The surface that this minibinder covers is mostly the exposed side of a helix, where methionine, phenylalanine, valine and alanine lie among acidic side chains. Nearby loops and strands complete the site. The target is very short patch repair endonuclease from Burkholderiales, or possibly one domain of it.

Target sequence: MMASIRGKNTWPERALRSALFASGFRYRLHVRGLPGSPDLVFAKYKAALFVHGCFWHRHEGCRYTTVPKANGDFWMKKFADNVARDEKHVGLLRDRGWRVAIVWECALKRSVEDVTKSVGAWLQGSEPELTVE

Starting binder, 66 residues: QSLRRLNRAGRRYMRIFEAYALWKGISPDNPRFQEIRRALRDFLARHPEGLKEALLDAMKALNRIQ

Backbone model:
Amino acid sequence: MMASIRGKNTWPERALRSALFASGFRYRLHVRGLPGSPDLVFAKYKAALFVHGCFWHRHEGCRYTTVPKANGDFWMKKFADNVARDEKHVGLLRDRGWRVAIVWECALKRSVEDVTKSVGAWLQGSEPELTVE
Amino acid sequence: QSLRRLNRAGRRYMRIFEAYALWKGISPDNPRFQEIRRALRDFLARHPEGLKEALLDAMKALNRIQ
């Protein structure tokens, strides 16, 4: 499926969306003009959330952040591009006053419930950033 | 007071650099690799916003070991 190949609209992301909605949180999916096109946008909290695939976004210390055995020049450049783009988009959002959450897919694979609780608590708090990993 | 700790992006760049070296077959104990690695880490600690170009330059320098 193209979504799983590109790391967007994957089952972990869908599960998180469902759980947050069931918990009473409301979000938008297609907010134009926001850096990085966040996966979820919570206007009430001025908060943007990204779900990061561990392989693609190079989650440090993660079992899923493997090294491809072939085409290393291509992959390392691709990974560097992804990391740079992630940092740029987070920086731009923060400069505009947005709170930013990064949720790693491995955390969702372990427990959607725990991730949902962490995100919910963060939304209702005042911390400018969250990483769930 | 200079902060020497890397932020999350910097740590990811260092892991990418180390993975690239392993993929190229360069020993972690190689003195030139260690020199480049240290220079990259120091740069990233001071320049969190310009990281991709520094990584690419380090990878190019690593290719010259071969």
């Amino acid at each position: 499926m193209m979504a799983s190949i590109r790391g967007k609209n994957t089952w972990p992301e869908r599960a998180l969306r469902s759980a947050l909605f069931a918990s009473g949180f409301r979000y938008r999916l297609h907010v134009r003009g926001l850096p990085g096109s966040p996966d979820l946008v919570f206007a009430k909290y001025k908060a943007a959330l990204f779900v990061h695939g561990c392989f693609w976004h190079r989650h440090e210390g993660c079992r899923y952040t493997t090294v491809p055995k072939a085409n290393g020049d291509f992959w390392m450049k691709k990974f560097a591009d992804n990391v740079a783009r992630d940092e740029k988009h987070v920086g731009l959002l923060r400069d505009r006053g947005w709170r930013v959450a990064i949720v790693w897919e491995c955390a969702l694979k372990r427990s959607v419930e725990d991730v949902t609780k962490s995100v919910g608590a963060w939304l209702q708090g005042s911390e400018p950033e969250l990483t769930v990993e | 007071q200079s902060l020497r700790r890397l932020n999350r992006a910097g740590r990811r760049y260092m892991r990418i650099f180390e993975a690239y070296a392993l993929w190229k077959g360069i020993s972690p104990d190689n003195p030139r690799f260690q020199e480049i690695r240290r220079a990259l880490r120091d740069f990233l600690a001071r320049h969190p916003e310009g990281l991709k170009e520094a990584l690419l330059d380090a990878m190019k320098a690593l290719n010259r070991i071969q």

The binder meets the target with its first and third helices. All structures and outcomes here are computed, not measured, so real binding may differ. Each variant is made from the best design so far and compared with it, and replacements carry forward only where stated.

## Variant 1

Is R15E/A19V/Y20L an upgrade over the starting design for predicted binding?

Result: No, it's a downgrade. In the starting binder's first helix, R15 forms a salt bridge with target E60, A19 rests against target V67 and M76, and Y20 hydrogen-bonds to target D73. The variant cannot be placed reliably on the target. Charge repulsion at E60 and a lost hydrogen bond are plausible causes, but neither is tested alone.

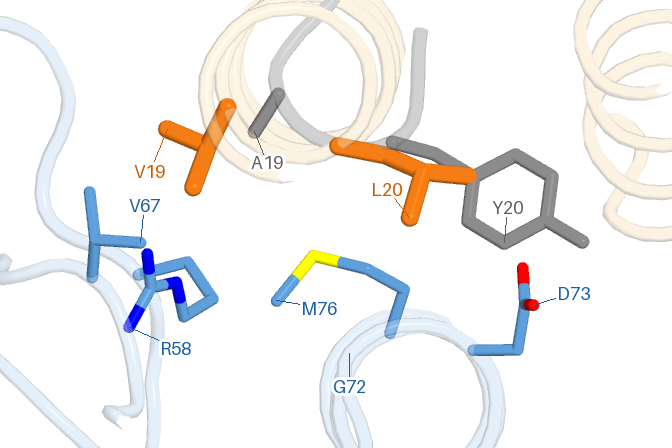
Y20L and A19V near target R58, V67, D73 and M76, with old side chains gray, new ones orange and target residues blue. These views use one predicted model apiece and draw its polar contacts as dashes; only those that persist from model to model count as bonds in the text.

## Variant 2

Is P48R predicted to enhance affinity, reduce it or leave it unchanged?

Result: It greatly enhances predicted affinity and is carried forward. Neither proline nor arginine at this binder loop position touches the target consistently, so the contacts do not explain the gain.

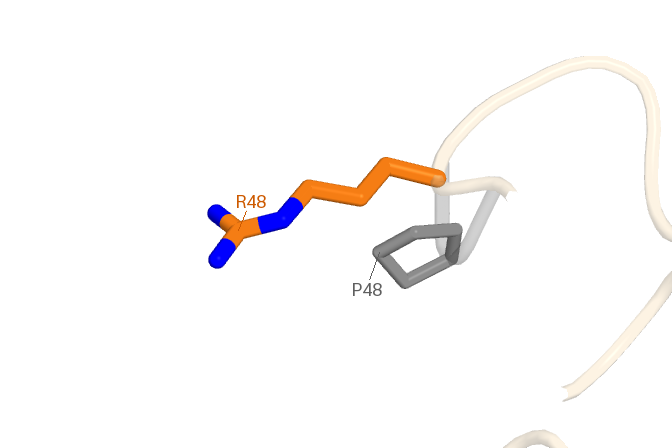
P48R, with no target residue close enough to draw.

## Variant 3

Will A9F/L22E let the binder engage the target more strongly?

Result: Yes, more strongly in the prediction, and both replacements are kept. In the first helix, A9 touches only target E87, whereas F9 spreads across target D86, E87 and V90. Binder R8 also shifts its salt bridge from target E133 to E129. Position 22 has no lasting contact either way, so the ring's wider coverage is the likelier cause, though it is not isolated.

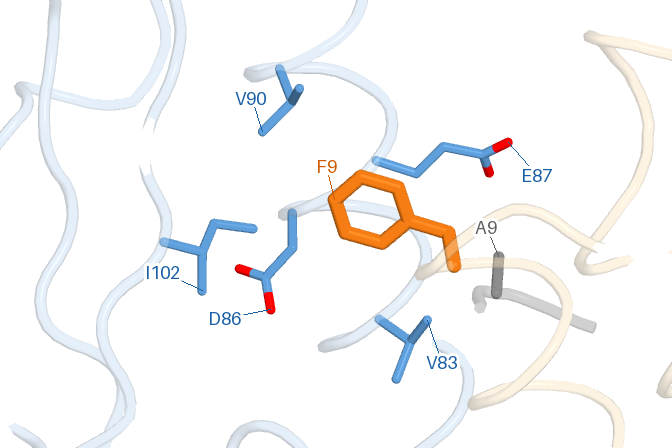
A9F beside target D86, E87 and V90.

## Variant 4

Is R11K a predicted upgrade over the best design so far?

Result: No, it's a sideways move. Binder R11 makes a salt bridge with target E60, while lysine simply lies against it. Keeping a positive charge nearby may be enough.

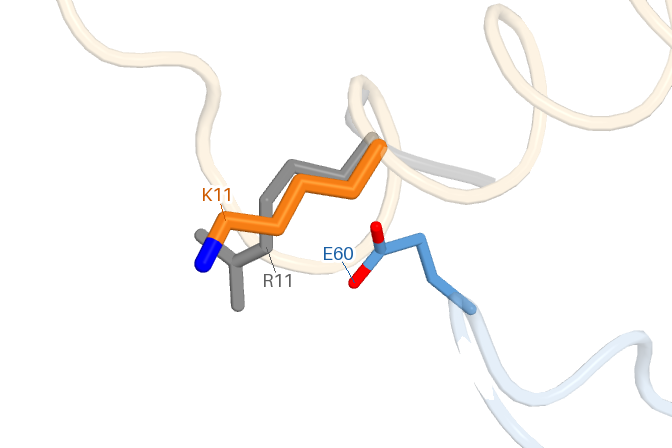
R11K beside target E60.

## Variant 5

How would you categorise R12Y/A19V/L51D: affinity-enhancing, affinity-reducing or affinity-neutral?

Result: Sharply affinity-reducing, as modelled. Binder R12 hydrogen-bonds to target H52 and the H57 backbone, and forms a salt bridge with target D86. Tyrosine stays against target V83 and W104 and hydrogen-bonds to the latter, but gives up arginine's polar links. In the third helix, L51D puts a negative charge beside target E87, where leucine had packed. Either change could outweigh the added reach of binder V19 to target V67.

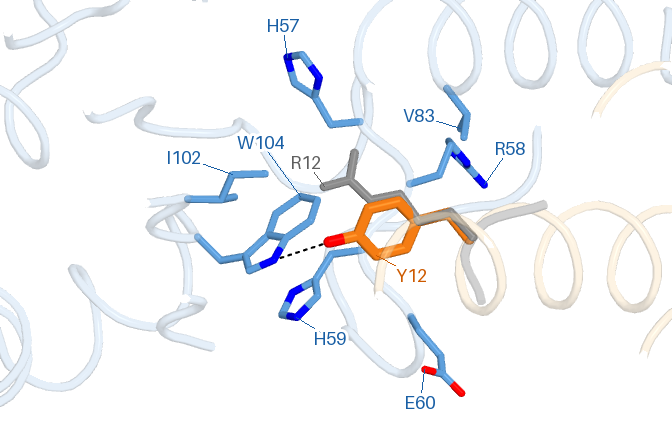
R12Y among target H57, R58, V83 and W104.

## Variant 6

Will Y13W/R15K strengthen the binder's predicted hold?

Result: No, the modelled hold is far weaker. Binder Y13 hydrogen-bonds to target E87 and the A84 backbone. Tryptophan keeps only the E87 bond, while packing against target A80, V83 and A84. Binder position 15 touches target E60 with either side chain. The bulkier ring and missing hydroxyl may be responsible, but the replacements are not separated.

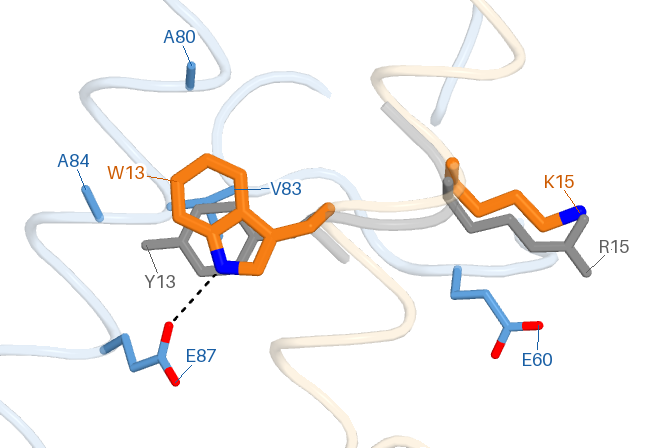
Y13W and R15K with target E60, A80, V83, A84 and E87.

## Variant 7

Is F9A/R48K an upgrade for predicted binding?

Result: No, it comes out about level. Alanine at binder position 9 gives up target D86 and V90, and K48 lacks the salt bridge that R48 makes with target D95 in the best design so far. A new salt bridge from binder R12 to target E87 may partly compensate.

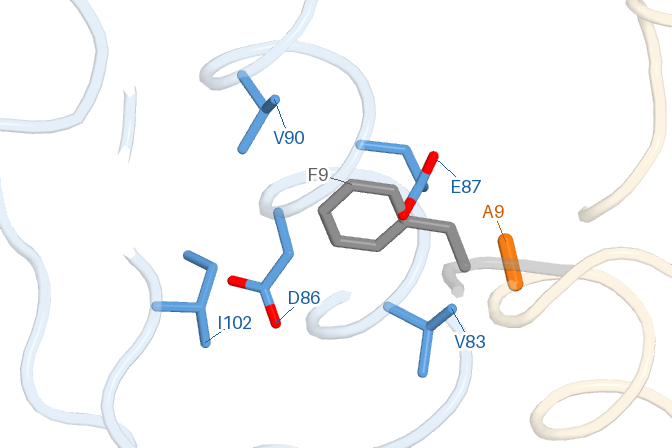
F9A facing target D86, E87 and V90.

## Variant 8

Should K52R count as affinity-enhancing, affinity-reducing or affinity-neutral?

Result: Affinity-neutral in the prediction. At this third-helix position, both side chains form a salt bridge with target D81 and touch A84. Arginine leaves target A80 and sits near the positive target K77, so it appears to offer nothing extra.

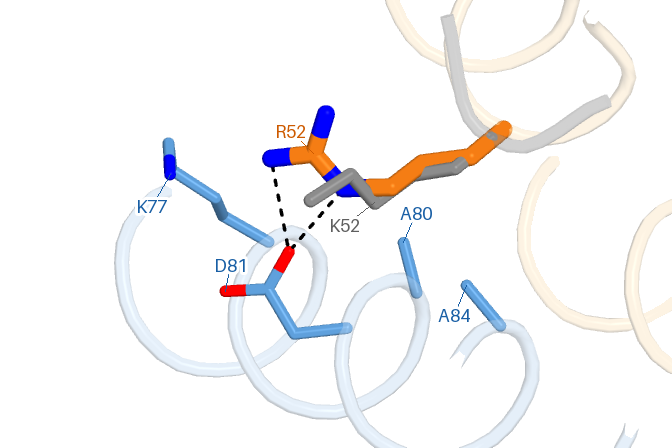
K52R beside target K77, A80, D81 and A84.

## Variant 9

Will I16M/L51D/M59E let the binder engage more strongly?

Result: No, it is predicted to engage far less strongly. Binder I16 normally sits against target R58, M76 and F79, binder L51 against target E87, and binder M59 against target M76. No dependable arrangement emerges for the variant. Bringing new acids to a partly acidic, partly nonpolar surface probably hurts, though losing the branched isoleucine may matter too.

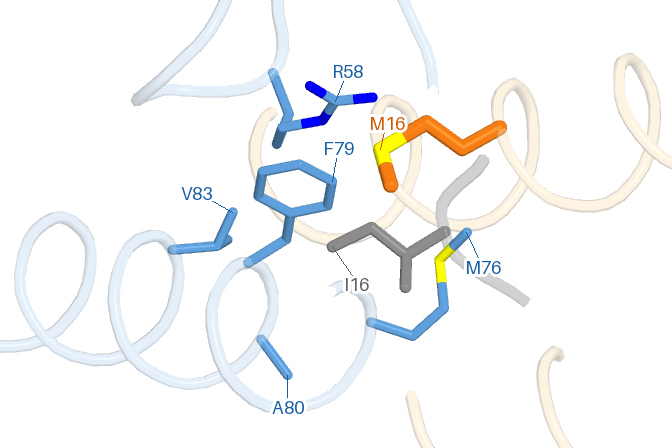
I16M laid onto the earlier design's pose, near target R58, M76 and F79.

## Variant 10

Is F9A/F43Y a predicted upgrade over the best design so far?

Result: No, it's a sideways move. Binder position 9 again shrinks back to touching only target E87, while binder R8 moves toward target T131 and E133. Position 43, in the second helix, makes no regular contact with either ring. In this setting, F9 seems dispensable.

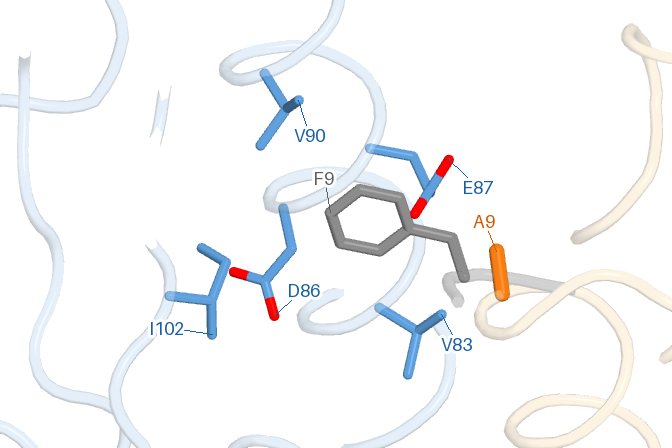
F9A near target V83, D86, E87 and V90.

## Variant 11

Does F9A/Y20H enhance, reduce or preserve predicted affinity?

Result: It reduces predicted affinity severely. The replacements remove the ring covering target D86, E87 and V90 and shorten the side chain that meets target D73 and M76. The variant's placement is too uncertain to read contacts from. Since F9A was tolerated in earlier variants, suspicion falls on Y20H or on the combination.

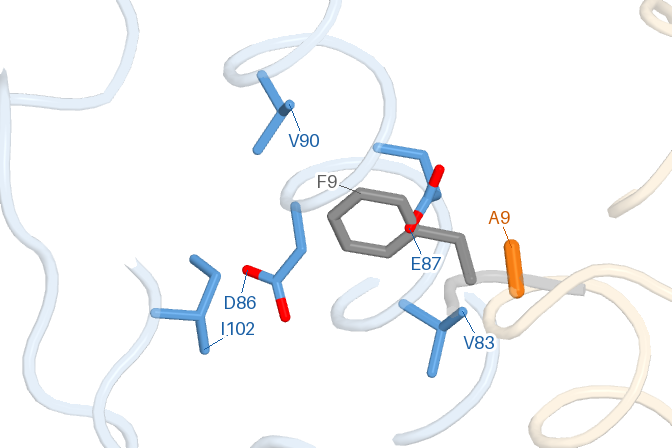
F9A with target D86, E87, V90 and I102.

## Variant 12

Will W23N/K52I make the binder grip more strongly?

Result: No, much less strongly, as computed. Binder W23 hydrogen-bonds to the backbone of target K69 and lies against G72, whereas asparagine only grazes the K69 loop. Binder I52 still touches target A80, D81 and A84 but cannot make the salt bridge. Each replacement removes a polar link, and either may contribute.

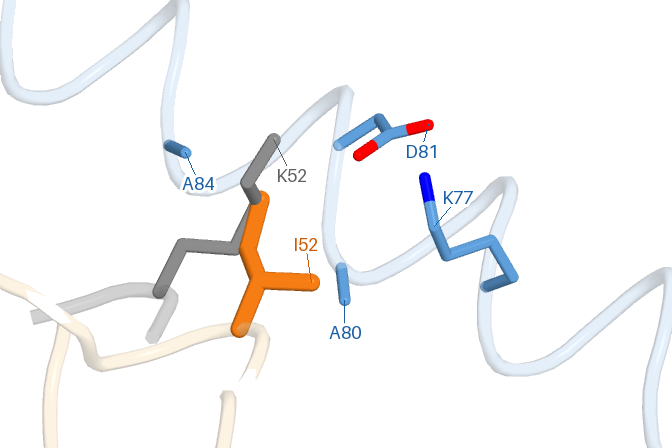
K52I against target A80, D81 and A84.

## Variant 13

Is R11Y/A19M an upgrade for predicted binding?

Result: No, it's a downgrade. Tyrosine at binder position 11 trades the salt bridge with target E60 for a glancing touch. Methionine at 19 adds target V67 to the existing M76 contact. The lost charge is a plausible cause, given that lysine at 11 was tolerated.

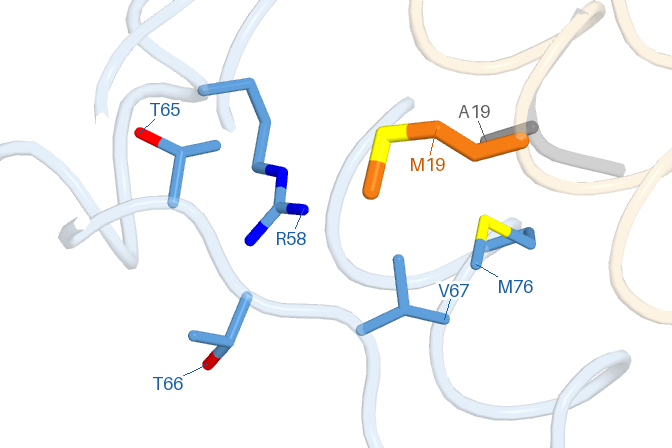
A19M near target V67 and M76.

## Variant 14

How would you categorise N7S/Y20H/K52H: affinity-enhancing, affinity-reducing or affinity-neutral?

Result: Affinity-enhancing in the prediction, and all three replacements carry forward. Binder H20 keeps tyrosine's hydrogen bond to target D73 and its contact with M76. Binder H52 stays against target A80, D81 and A84, with a hydrogen bond to D81 in place of the salt bridge. Loop position 7 has no stable contact before or after. Histidine can donate a hydrogen bond to each aspartate, but the contacts do not reveal which replacement brings the gain.

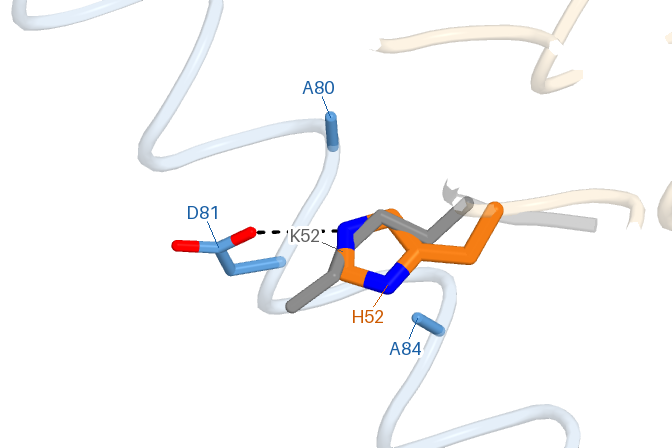
K52H beside target A80, D81 and A84.

## Variant 15

Will F9Y/H20N let the binder engage the target more strongly?

Result: No, less strongly in the model. Binder Y9 keeps target D86 and E87 but loses V83 and V90, perhaps because a hydroxyl suits those valines poorly. Binder N20 still touches target M76 but no longer hydrogen-bonds to D73. Both losses could count.

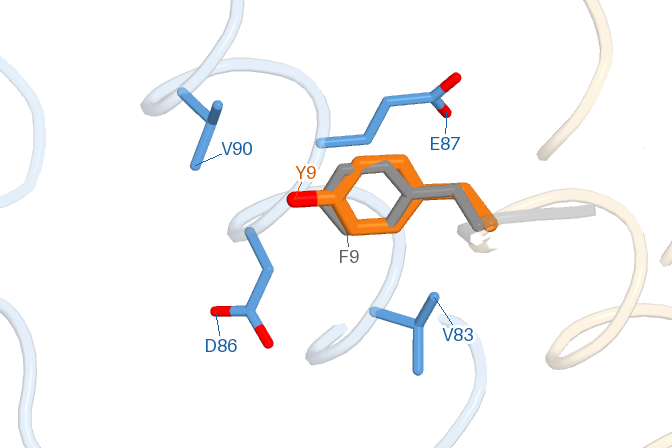
F9Y among target V83, D86, E87 and V90.

## Variant 16

Is F9A alone a predicted upgrade over the best design so far?

Result: No, it's a large downgrade. Alanine retains target E87 but loses V83, D86 and V90, and binder R12 loses its links to target D86 and W104. F9A was tolerated twice alongside binder Y20, yet fares badly both times it accompanies H20. This suggests that the ring matters more once position 20 is smaller, although other positions also differ between these variants.

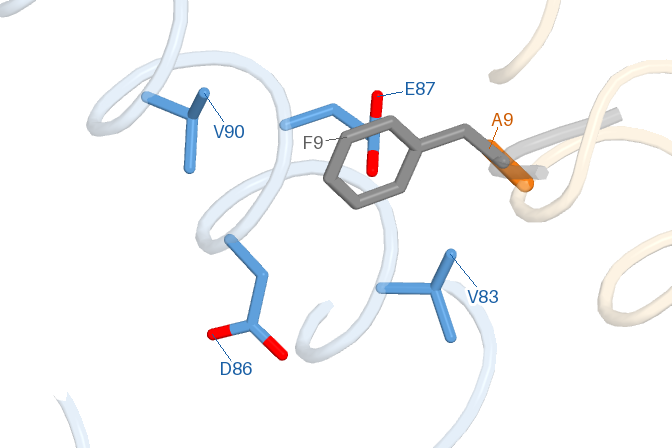
F9A opposite target V83, D86, E87 and V90.

## Variant 17

Is N30H affinity-enhancing, affinity-reducing or affinity-neutral?

Result: It is expected to be affinity-neutral. Neither side chain at this binder loop position keeps up a contact with the target, which fits the lack of effect.

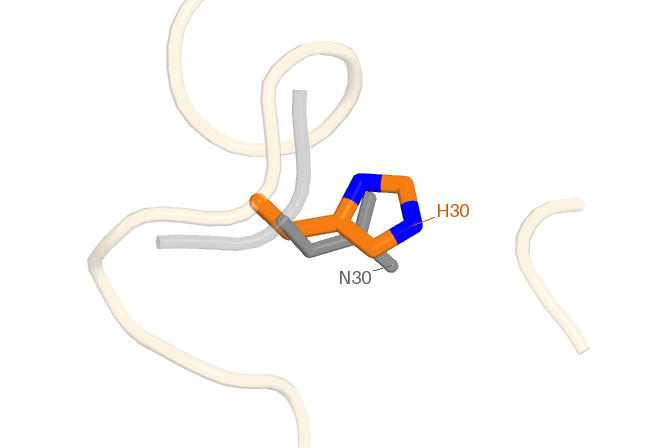
N30H, with no target residue near enough to show.

## Variant 18

Will H52E strengthen the binder's engagement with the target?

Result: No, predicted binding is far weaker. Binder H52 hydrogen-bonds to target D81, and with glutamate there the binder finds no trustworthy placement. Repulsion between the two acids is the natural inference, since lysine, arginine and histidine are all accommodated.

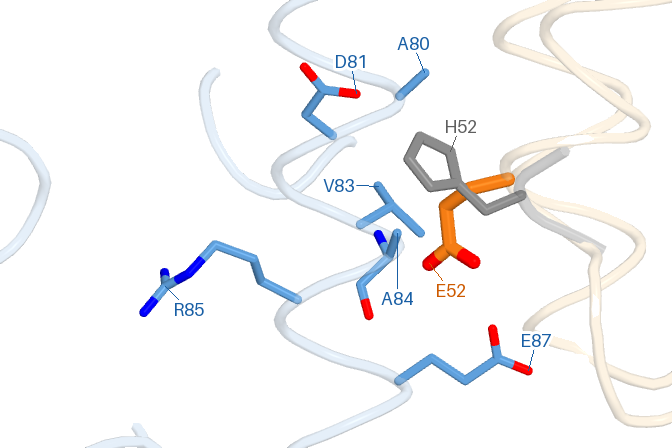
H52E near target A80, D81 and A84.

## Variant 19

Is R11M/A19S/H52N an upgrade for predicted binding?

Result: No, it's a steep downgrade. Binder M11 only brushes target E60, where arginine made a salt bridge. Binder N52 hydrogen-bonds to the backbone of target A80 instead of to D81, and binder S19 sets a polar group against target M76, which alanine hardly reached. Binder H20 also loses its bond to target D73. Letting go of these acids probably explains the drop, but no single replacement can be blamed.

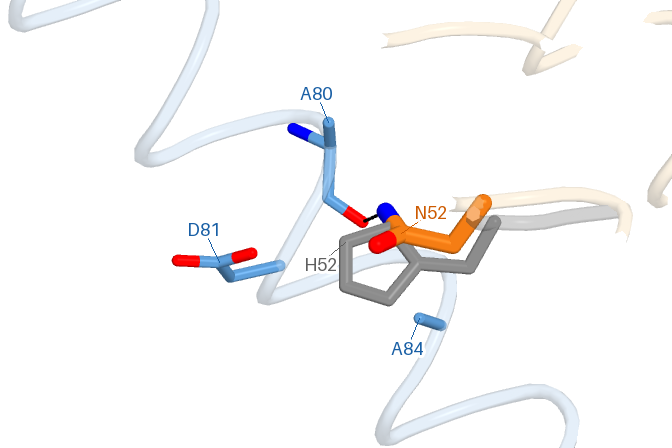
H52N beside target A80, D81 and A84.

## What this target wants

The best design overall is variant 14, which carries N7S/A9F/Y20H/L22E/P48R/K52H and is predicted to bind far better than the start.

Final sequence: QSLRRLSRFGRRYMRIFEAHAEWKGISPDNPRFQEIRRALRDFLARHREGLHEALLDAMKALNRIQ

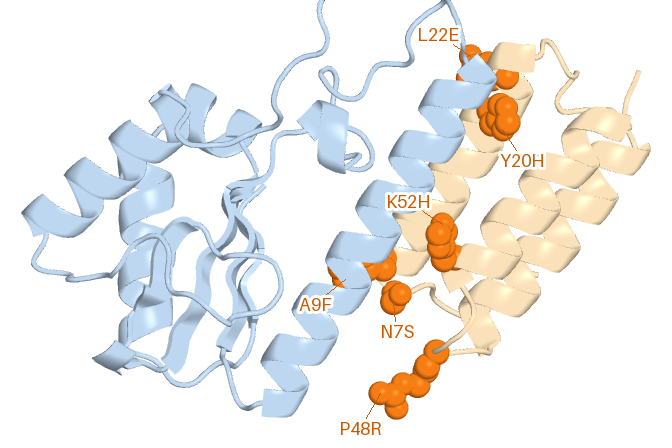
The final complex, with the target pale blue, the binder pale orange and side chains that differ from the start as orange spheres.

The predictions favor nonpolar packing along the target helix. Binder F9 covers target V83 and V90, binder I16 meets target M76, F79 and V83, and binder L55 and M59 rest on target A80 and M76. Phenylalanine at 9 appears especially valuable alongside H20.

Around that core, they favor positive charges or hydrogen-bond donors facing the target's acids: arginine or lysine at binder position 11 for E60, arginine at 12 for D86, tyrosine at 13 for E87, histidine or tyrosine at 20 for D73, and histidine, lysine or arginine at 52 for D81. Binder W23 adds a bond to the target's K69 backbone. Several of these preferences rest on variants with multiple replacements. Replacing binder P48 with arginine is strongly favored, for reasons the contacts leave open.

The predictions disfavor an acid at binder position 52, and probably at 15, 51 and 59. They also argue against giving up a polar link for extra bulk, or shortening a side chain until it no longer reaches its partner.